Side-chain swaps in a minibinder designed against RelE

The target was the bacterial addiction module toxin RelE, the toxin half of a toxin-antitoxin pair. The site was one face of a helix and the loops beside it.

Target sequence: MLKNLYWIASARKDMKEMPEEVQDVFGYALHLAQCGKKHSDAKVMTGFSGAGVLEVVEDYETDTYRAVYTVKIEDAVYVLHVFKKKSKKGIATPKPDMDKIRERLKQAEEHANSLRGK

Starting binder, 75 residues: MSLTTEFLDIALKYGLVSKEEYRRLKSRIKKDRLLQFYRLYRKLQRFIENNDSAVKEDFKKASELLFKIIIELAQ

Modelled complex:
């Protein structure tokens, strides 16, 4: 049985703007998460302490793309942020992207709470 | 019949794979085969959504087969 998949804010639109190869890899990772499995290259993001925030990274041509999603909020997968990292300086997630992830994690938790309150 | 053969038969039925691709995906070549199956599943989904005469039962079967394949092969 597939878990529900929810897209926070512009995440779905941002995914559709990625190269098709990137969309396929990220869609596969999300589908595995919906099946209760973890993509072999998915890594737990530090700084989100037990919240089940995962990141998949895909290098395509000269660019690096990232998809950030959750697997522990209720029985669902929430896609928080999909983005391209243009700079190859450092491996750290840029602060603006980290800020979006933190904000959208709150939105995902609020969405899940609203479903329980029905 | 194996789950992978049943899944690939559906893809072949709708022309989503060539006979060559069918044979390659049927063999035990690489662990990235699940990504290729997911790509075929997505192609089938788009085909069914865009074609009024397409058999929705085949998409449901393909979805069930892919789920079972993932549960069996992904650890």
């Amino acid at each position: 049985m597939l878990k529900n998949l929810y897209w926070i804010a512009s995440a779905r639109k941002d995914m559709k703007e990625m190269p098709e190869e990137v969309q396929d890899v990220f869609g596969y990772a999300l589908h595995l998460a919906q099946c209760g499995k973890k993509h072999s290259d998915a890594k737990v993001m530090t700084g989100f302490s037990g919240a089940g925030v995962l990141e998949v990274v895909e290098d395509y041509e000269t660019d690096t793309y990232r998809a950030v999603y959750t697997v522990k909020i209720e029985d669902a997968v929430y896609v928080l942020h999909v983005f391209k990292k243009k700079s190859k300086k450092g491996i750290a997630t840029p602060k603006p992207d980290m800020d979006k992830i933190r904000e959208r994690l709150k939105q995902a938790e609020e969405h899940a709470n609203s479903l329980r309150g029905k | 019949m194996s789950l992978t053969t049943e899944f690939l038969d559906i893809a072949l039925k709708y022309g989503l794979v060539s006979k060559e691709e069918y044979r390659r995906l049927k063999s035990r070549i690489k662990k990235d085969r699940l990504l290729q199956f997911y790509r075929l599943y997505r192609k089938l989904q788009r085909f069914i959504e865009n074609n009024d005469s397409a058999v929705k039962e085949d998409f449901k079967k393909a979805s069930e087969l892919l789920f079972k394949i993932i549960i069996e092969l992904a650890q």

On the target, the site comprised helical residues Asp24, Val25, Gly27, Tyr28, His31, Leu32 and Cys35, and loop residues Met1, Leu2, Lys37 and Lys38. The binder met it with helices 3 and 4. The structures and the effect of each swap were inferred from computer predictions, not measured. Each trial was built on and compared with the best design so far, called the parent.

Trial 1 swapped Thr4 to Val, and predicted binding was stronger. Neither side chain at this helix 1 position made steady contact with the target, so the interface did not explain the gain. Val4 was carried forward.

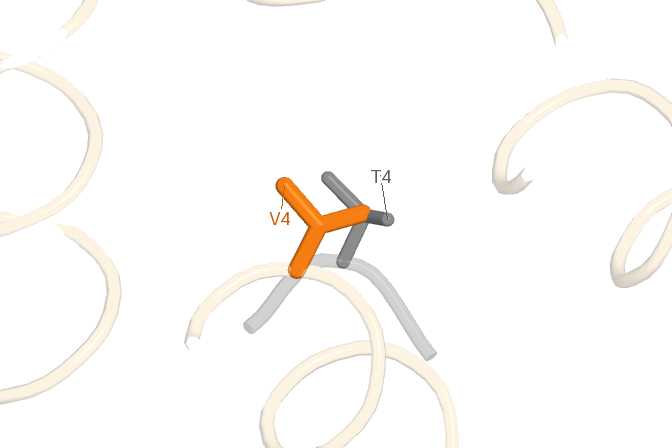
Thr4 to Val, with no target residue near enough to draw; close-ups show the old side chain in gray, the new in orange and target residues in blue. Only one of the repeated predictions is pictured each time, with dashes for its possible hydrogen bonds; the text counts only contacts that most of the models share.

Trial 2 combined Leu34 to Val, Tyr38 to Lys and Phe67 to Lys, and was predicted to destabilize the complex greatly. In the parent, Leu34 lay against target Tyr28, and Phe67 against target Met1 and Cys35. Tyr38 rested on target Gly27, Tyr28 and His31 and hydrogen-bonded to the Gly27 backbone. The variant could not be placed reliably on the target. Replacing two packed rings with charged chains was a plausible cause, though no swap was isolated.

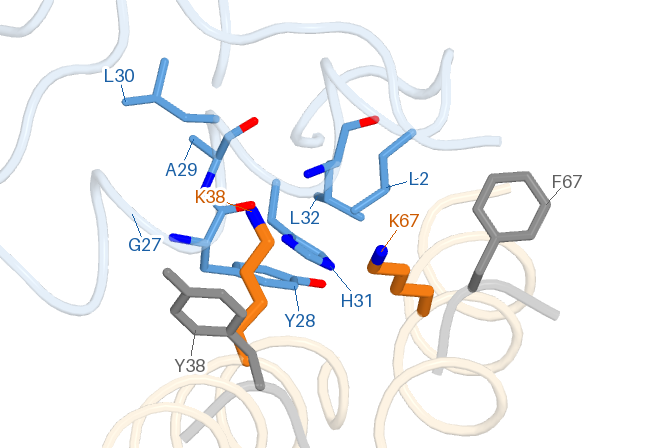
Tyr38 to Lys and Phe67 to Lys, laid onto the parent's pose near target Leu2, Gly27, Tyr28, His31 and Leu32.

In trial 3, Glu64 to Asp weakened predicted binding. Neither residue held a steady target contact. Aspartate generally suits helices less well than glutamate, so the cost may have arisen within helix 4. Glu64 stayed.

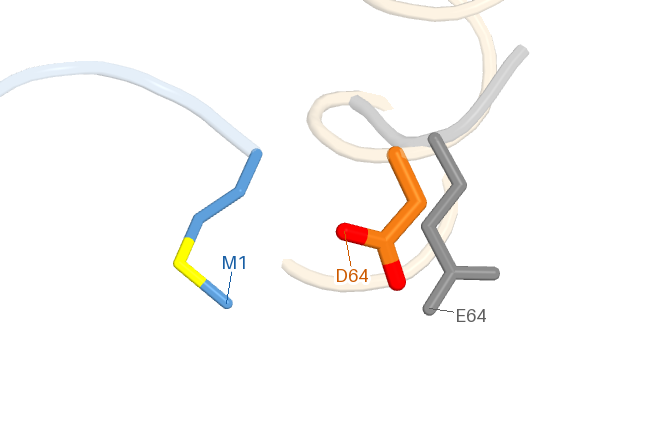
Glu64 to Asp, with target Met1.

Trial 4 paired Tyr41 to Phe with Phe67 to Tyr and left predicted binding essentially unchanged. Phe41 lacked the contact that Tyr41 had made with target His31. Tyr67 kept target Met1 and Cys35, added Leu2 and hydrogen-bonded to the Met1 backbone. The loss and the gains may have cancelled, or each may have mattered little. The parent was retained.

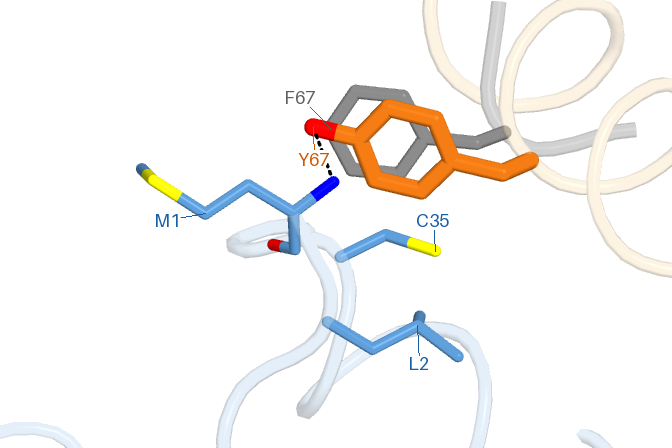
Phe67 to Tyr, with target Met1, Leu2 and Cys35.

Phe67 to Ile, in trial 5, was predicted to destabilize the complex. Ile67 still reached target Met1 and Cys35 and also met Leu2. Elsewhere, binder Ile71 gained a backbone hydrogen bond to target Lys37, while binder Tyr41 lost His31. A flat ring may have filled this spot better than a branched chain, consistent with the tolerance of Tyr in trial 4. Phe67 was kept.

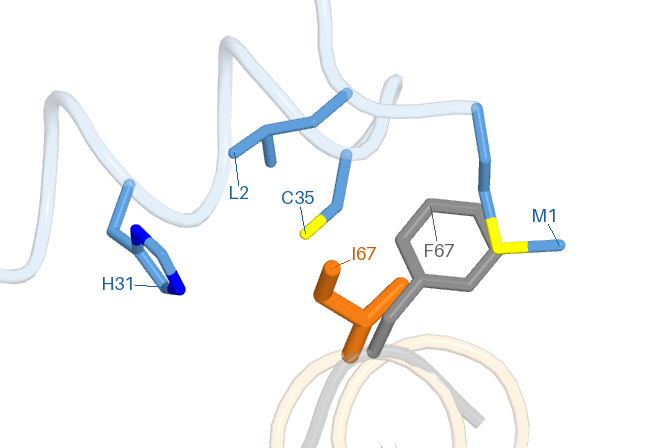
Phe67 to Ile, with target Met1, Leu2, His31 and Cys35.

Trial 6 changed Ile71 to Gln, which strengthened predicted binding. Ile71, on helix 4, had only grazed target Cys35 and Lys37, whereas Gln71 formed a hydrogen bond to the Cys35 backbone. Backbone groups at the end of a helix often lack partners, and the amide probably supplied one. Gln71 joined the parent.

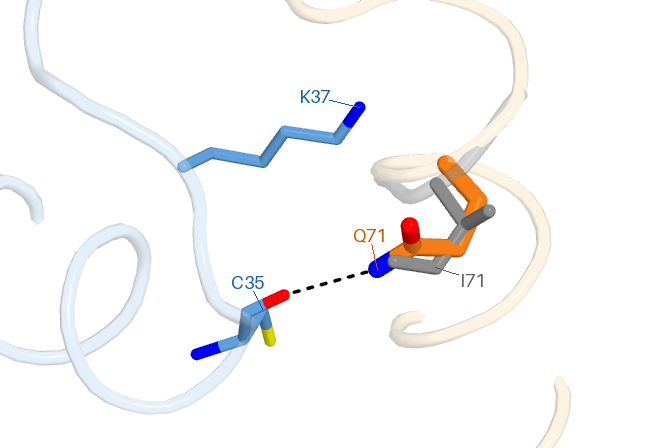
Ile71 to Gln, with target Cys35 and Lys37.

With Tyr38 to Asp and Gln71 to Met in trial 7, predicted binding was far weaker. No dependable bound arrangement emerged. The swaps removed both the ring covering target Gly27, Tyr28 and His31 and the amide bonded to target Cys35. A short, charged aspartate was probably a poor cover for the flat surface over a glycine, but the two effects could not be separated. Both swaps were dropped.

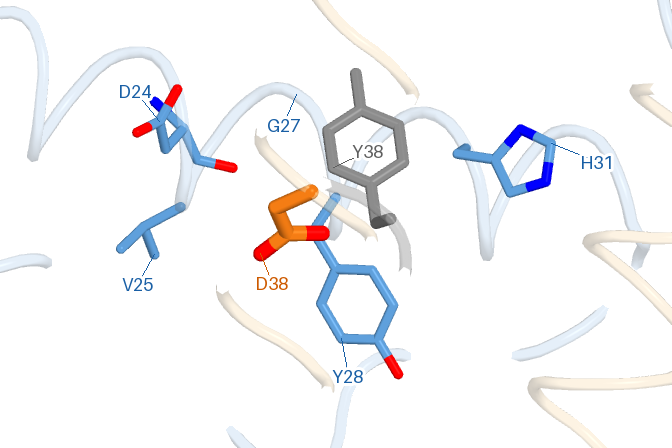
Tyr38 to Asp, with target Asp24, Val25, Gly27, Tyr28 and His31.

Trial 8, Leu34 to Met with Leu35 to Asp, was predicted to destabilize the complex severely. Both helix 3 leucines had packed against target Tyr28, and the variant's position was uncertain. Methionine preserved the nonpolar character, making Asp35 the likelier cause: it would bring a negative charge beside an aromatic ring and near target Asp24. The parent stood.

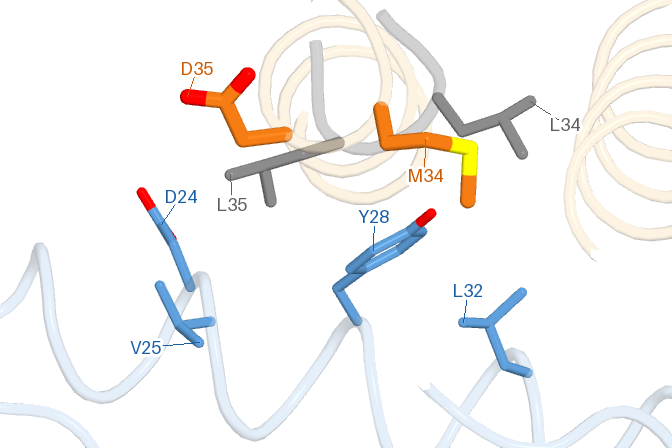
Leu34 to Met and Leu35 to Asp, laid onto the parent's pose near target Asp24, Val25, Tyr28 and Leu32.

Trial 9 introduced Leu35 to Lys, Arg39 to Asn and Phe67 to Met, and predicted binding was much weaker. The model found no convincing placement. The swaps put a charge where Leu35 had met target Tyr28, removed the salt bridge from Arg39 to target Asp24, and took away the ring against target Met1 and Cys35. Any of these could have contributed, and none was adopted.

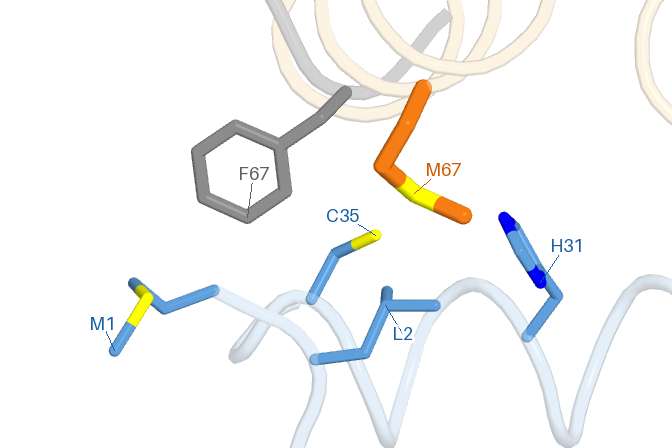
Phe67 to Met, laid onto the parent's pose near target Met1, Leu2, His31 and Cys35.

In trial 10, Arg39 to Tyr, Ala74 to Phe and Gln75 to Arg together weakened predicted binding. Tyr39 leaned on target Asp24 but could not form a salt bridge. Phe74 kept the alanine's contact with target Lys37 and extended to Leu32. Gln75, at the binder's tail, had brushed Lys37, while Arg75 made no steady contact. The lost charge pair may have outweighed the added packing, and the parent was kept.

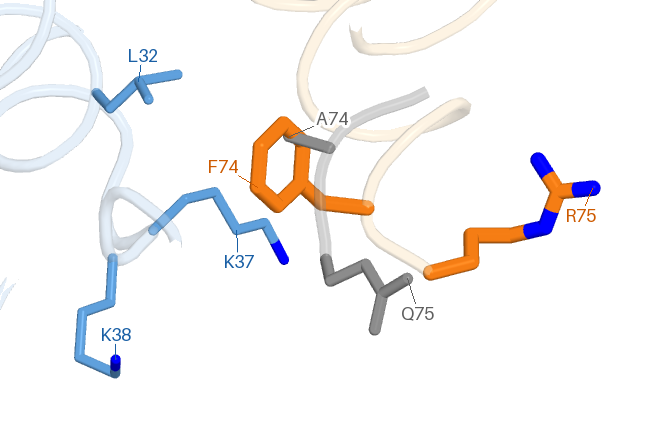
Ala74 to Phe and Gln75 to Arg, with target Leu32, Lys37 and Lys38.

Trial 11 made three helix 3 swaps, Leu35 to Phe, Lys43 to Arg and Ile48 to Ala, which were predicted to stabilize the complex. Leu35 had contacted only target Tyr28 in the parent, whereas Phe35 spread across Asp24, Val25 and Tyr28. Positions 43 and 48 had no steady target contact before or after. The broader nonpolar surface was the most direct explanation, although it was not tested alone. All three swaps were carried forward.

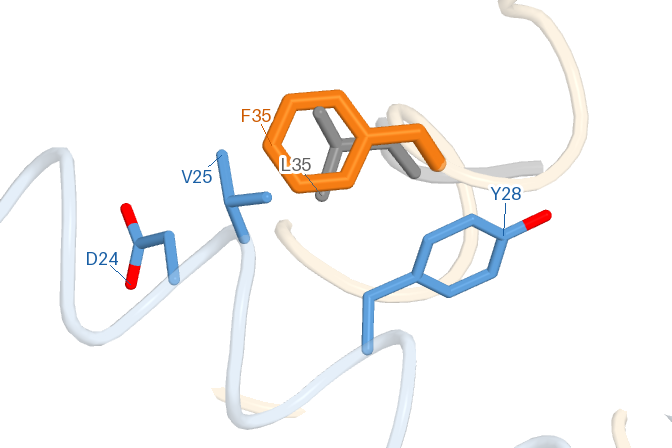
Leu35 to Phe, with target Asp24, Val25 and Tyr28.

Ser63 to Gln and Ala74 to Met, in trial 12, gave stronger predicted binding. Gln63 reached target Leu2, which the serine had not, while binder Phe67 lost a contact it had by then made with Leu2. Met74 kept target Lys37 and added Leu32. Both longer chains appeared to close gaps along helix 4. Phe74 had made the same contacts in trial 10 alongside different swaps, so the advantage of methionine itself remained unproven. Both swaps entered the parent.

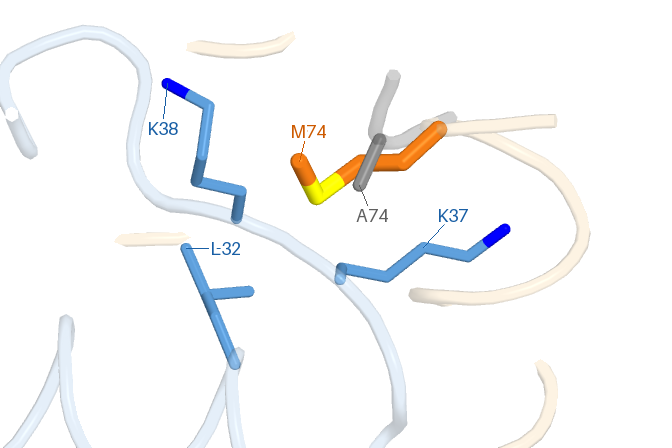
Ala74 to Met, with target Leu32, Lys37 and Lys38.

Trial 13 swapped Asp9 to Asn, with no appreciable change in predicted binding. Neither residue engaged the target from helix 1, which fitted the indifference to losing this charge. Asp9 remained.

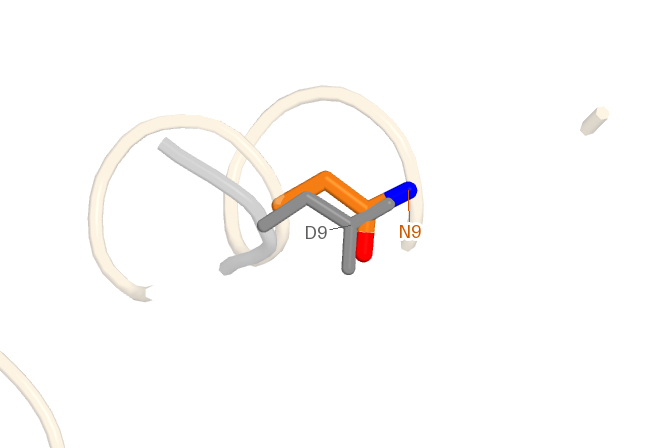
Asp9 to Asn, with no target residue near enough to draw.

Trial 14 combined Leu34 to Ala, Glu64 to Lys and Leu66 to Tyr, and predicted binding was far weaker. Ala34 scarcely reached target Tyr28, and position 64 still made no steady contact. Tyr66 packed against and hydrogen-bonded to target His31, which Leu66 had only skimmed, but the binder shifted. Binder Phe67 left target Met1 for Leu2 and His31, binder Tyr41 lost His31, and binder Gln63 lost Leu2. Thinner packing at position 34 or crowding at 66 may have displaced the binder despite the new bond. The swaps were discarded.

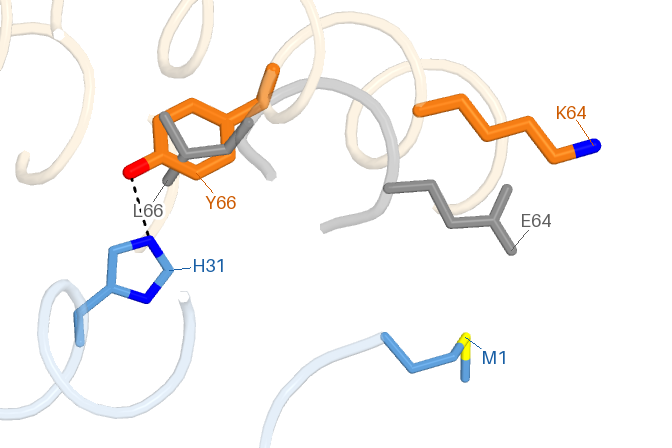
Leu66 to Tyr and Glu64 to Lys, with target Met1 and His31.

In trial 15, Arg39 to Glu was predicted to destabilize the complex sharply. Arg39 had formed the salt bridge with target Asp24, and the variant had no reliable bound position. Glutamate presumably turned attraction into repulsion. This single swap supported a need for positive charge here, in line with the losses in the trials containing Asn39 and Tyr39. Arg39 was retained.

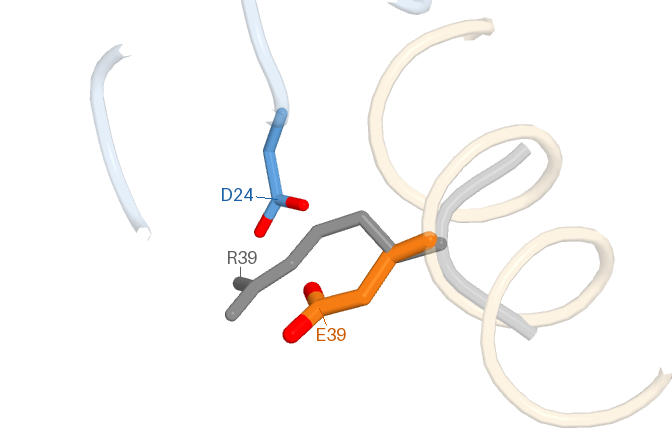
Arg39 to Glu, laid onto the parent's pose near target Asp24.

Trial 16 paired Gln71 to Met with Gln75 to Trp, and predicted binding was weaker. Met71 rested on target Lys37 but gave up the hydrogen bond to the Cys35 backbone. Trp75, like the glutamine, hardly met Lys37. The lost bond was the likelier cause, given trial 6, and neither swap was kept.

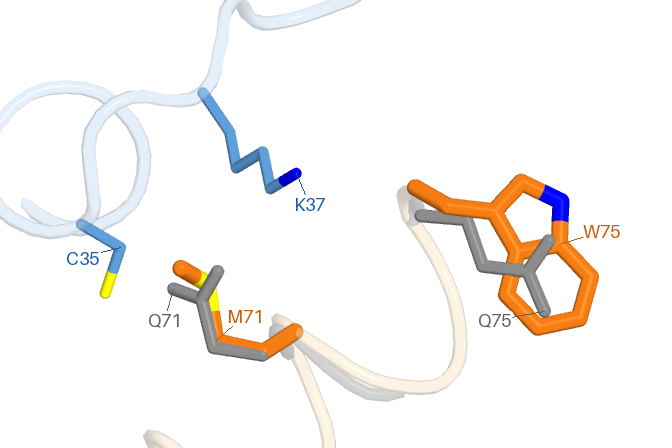
Gln71 to Met and Gln75 to Trp, with target Cys35 and Lys37.

The best design overall came from trial 12 and carried Val4, Phe35, Arg43, Ala48, Gln63, Gln71 and Met74. Its predicted binding was far stronger than that of the starting binder, and its interface was modelled with confidence.

Final binder: MSLVTEFLDIALKYGLVSKEEYRRLKSRIKKDRLFQFYRLYRRLQRFAENNDSAVKEDFKKAQELLFKIIQELMQ

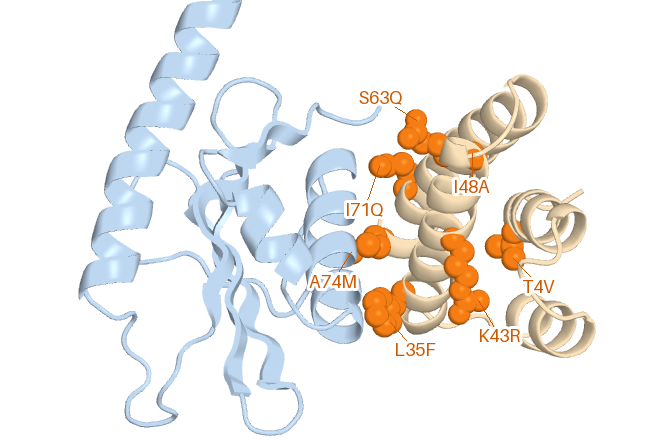
The final complex, with the target in pale blue, the binder in pale orange and side chains that differ from the start as orange spheres.

Against RelE, the predictions favored a nonpolar core with specific polar contacts at its edges. On binder helix 3, that meant Leu34 and a large nonpolar residue such as Phe35 against target Tyr28, the Tyr38 ring over target Gly27, and a positive Arg39 opposite target Asp24, with Tyr41 beside target His31. On helix 4, it meant an aromatic ring at 67 against target Met1 and Cys35, and a hydrogen-bonding Gln71 at the Cys35 backbone. Binder Ile70, never varied, covered target Leu32 and Cys35, while the longer Gln63 and Met74 reached target Leu2 and Leu32, respectively.

The predictions disfavored Glu at 39, Ile at 67 and Asp at 64, each tested alone. Combined swaps also argued, less directly, against charges at 35, 38 or 67, a smaller residue at 34, added bulk at 66 and loss of the amide at 71.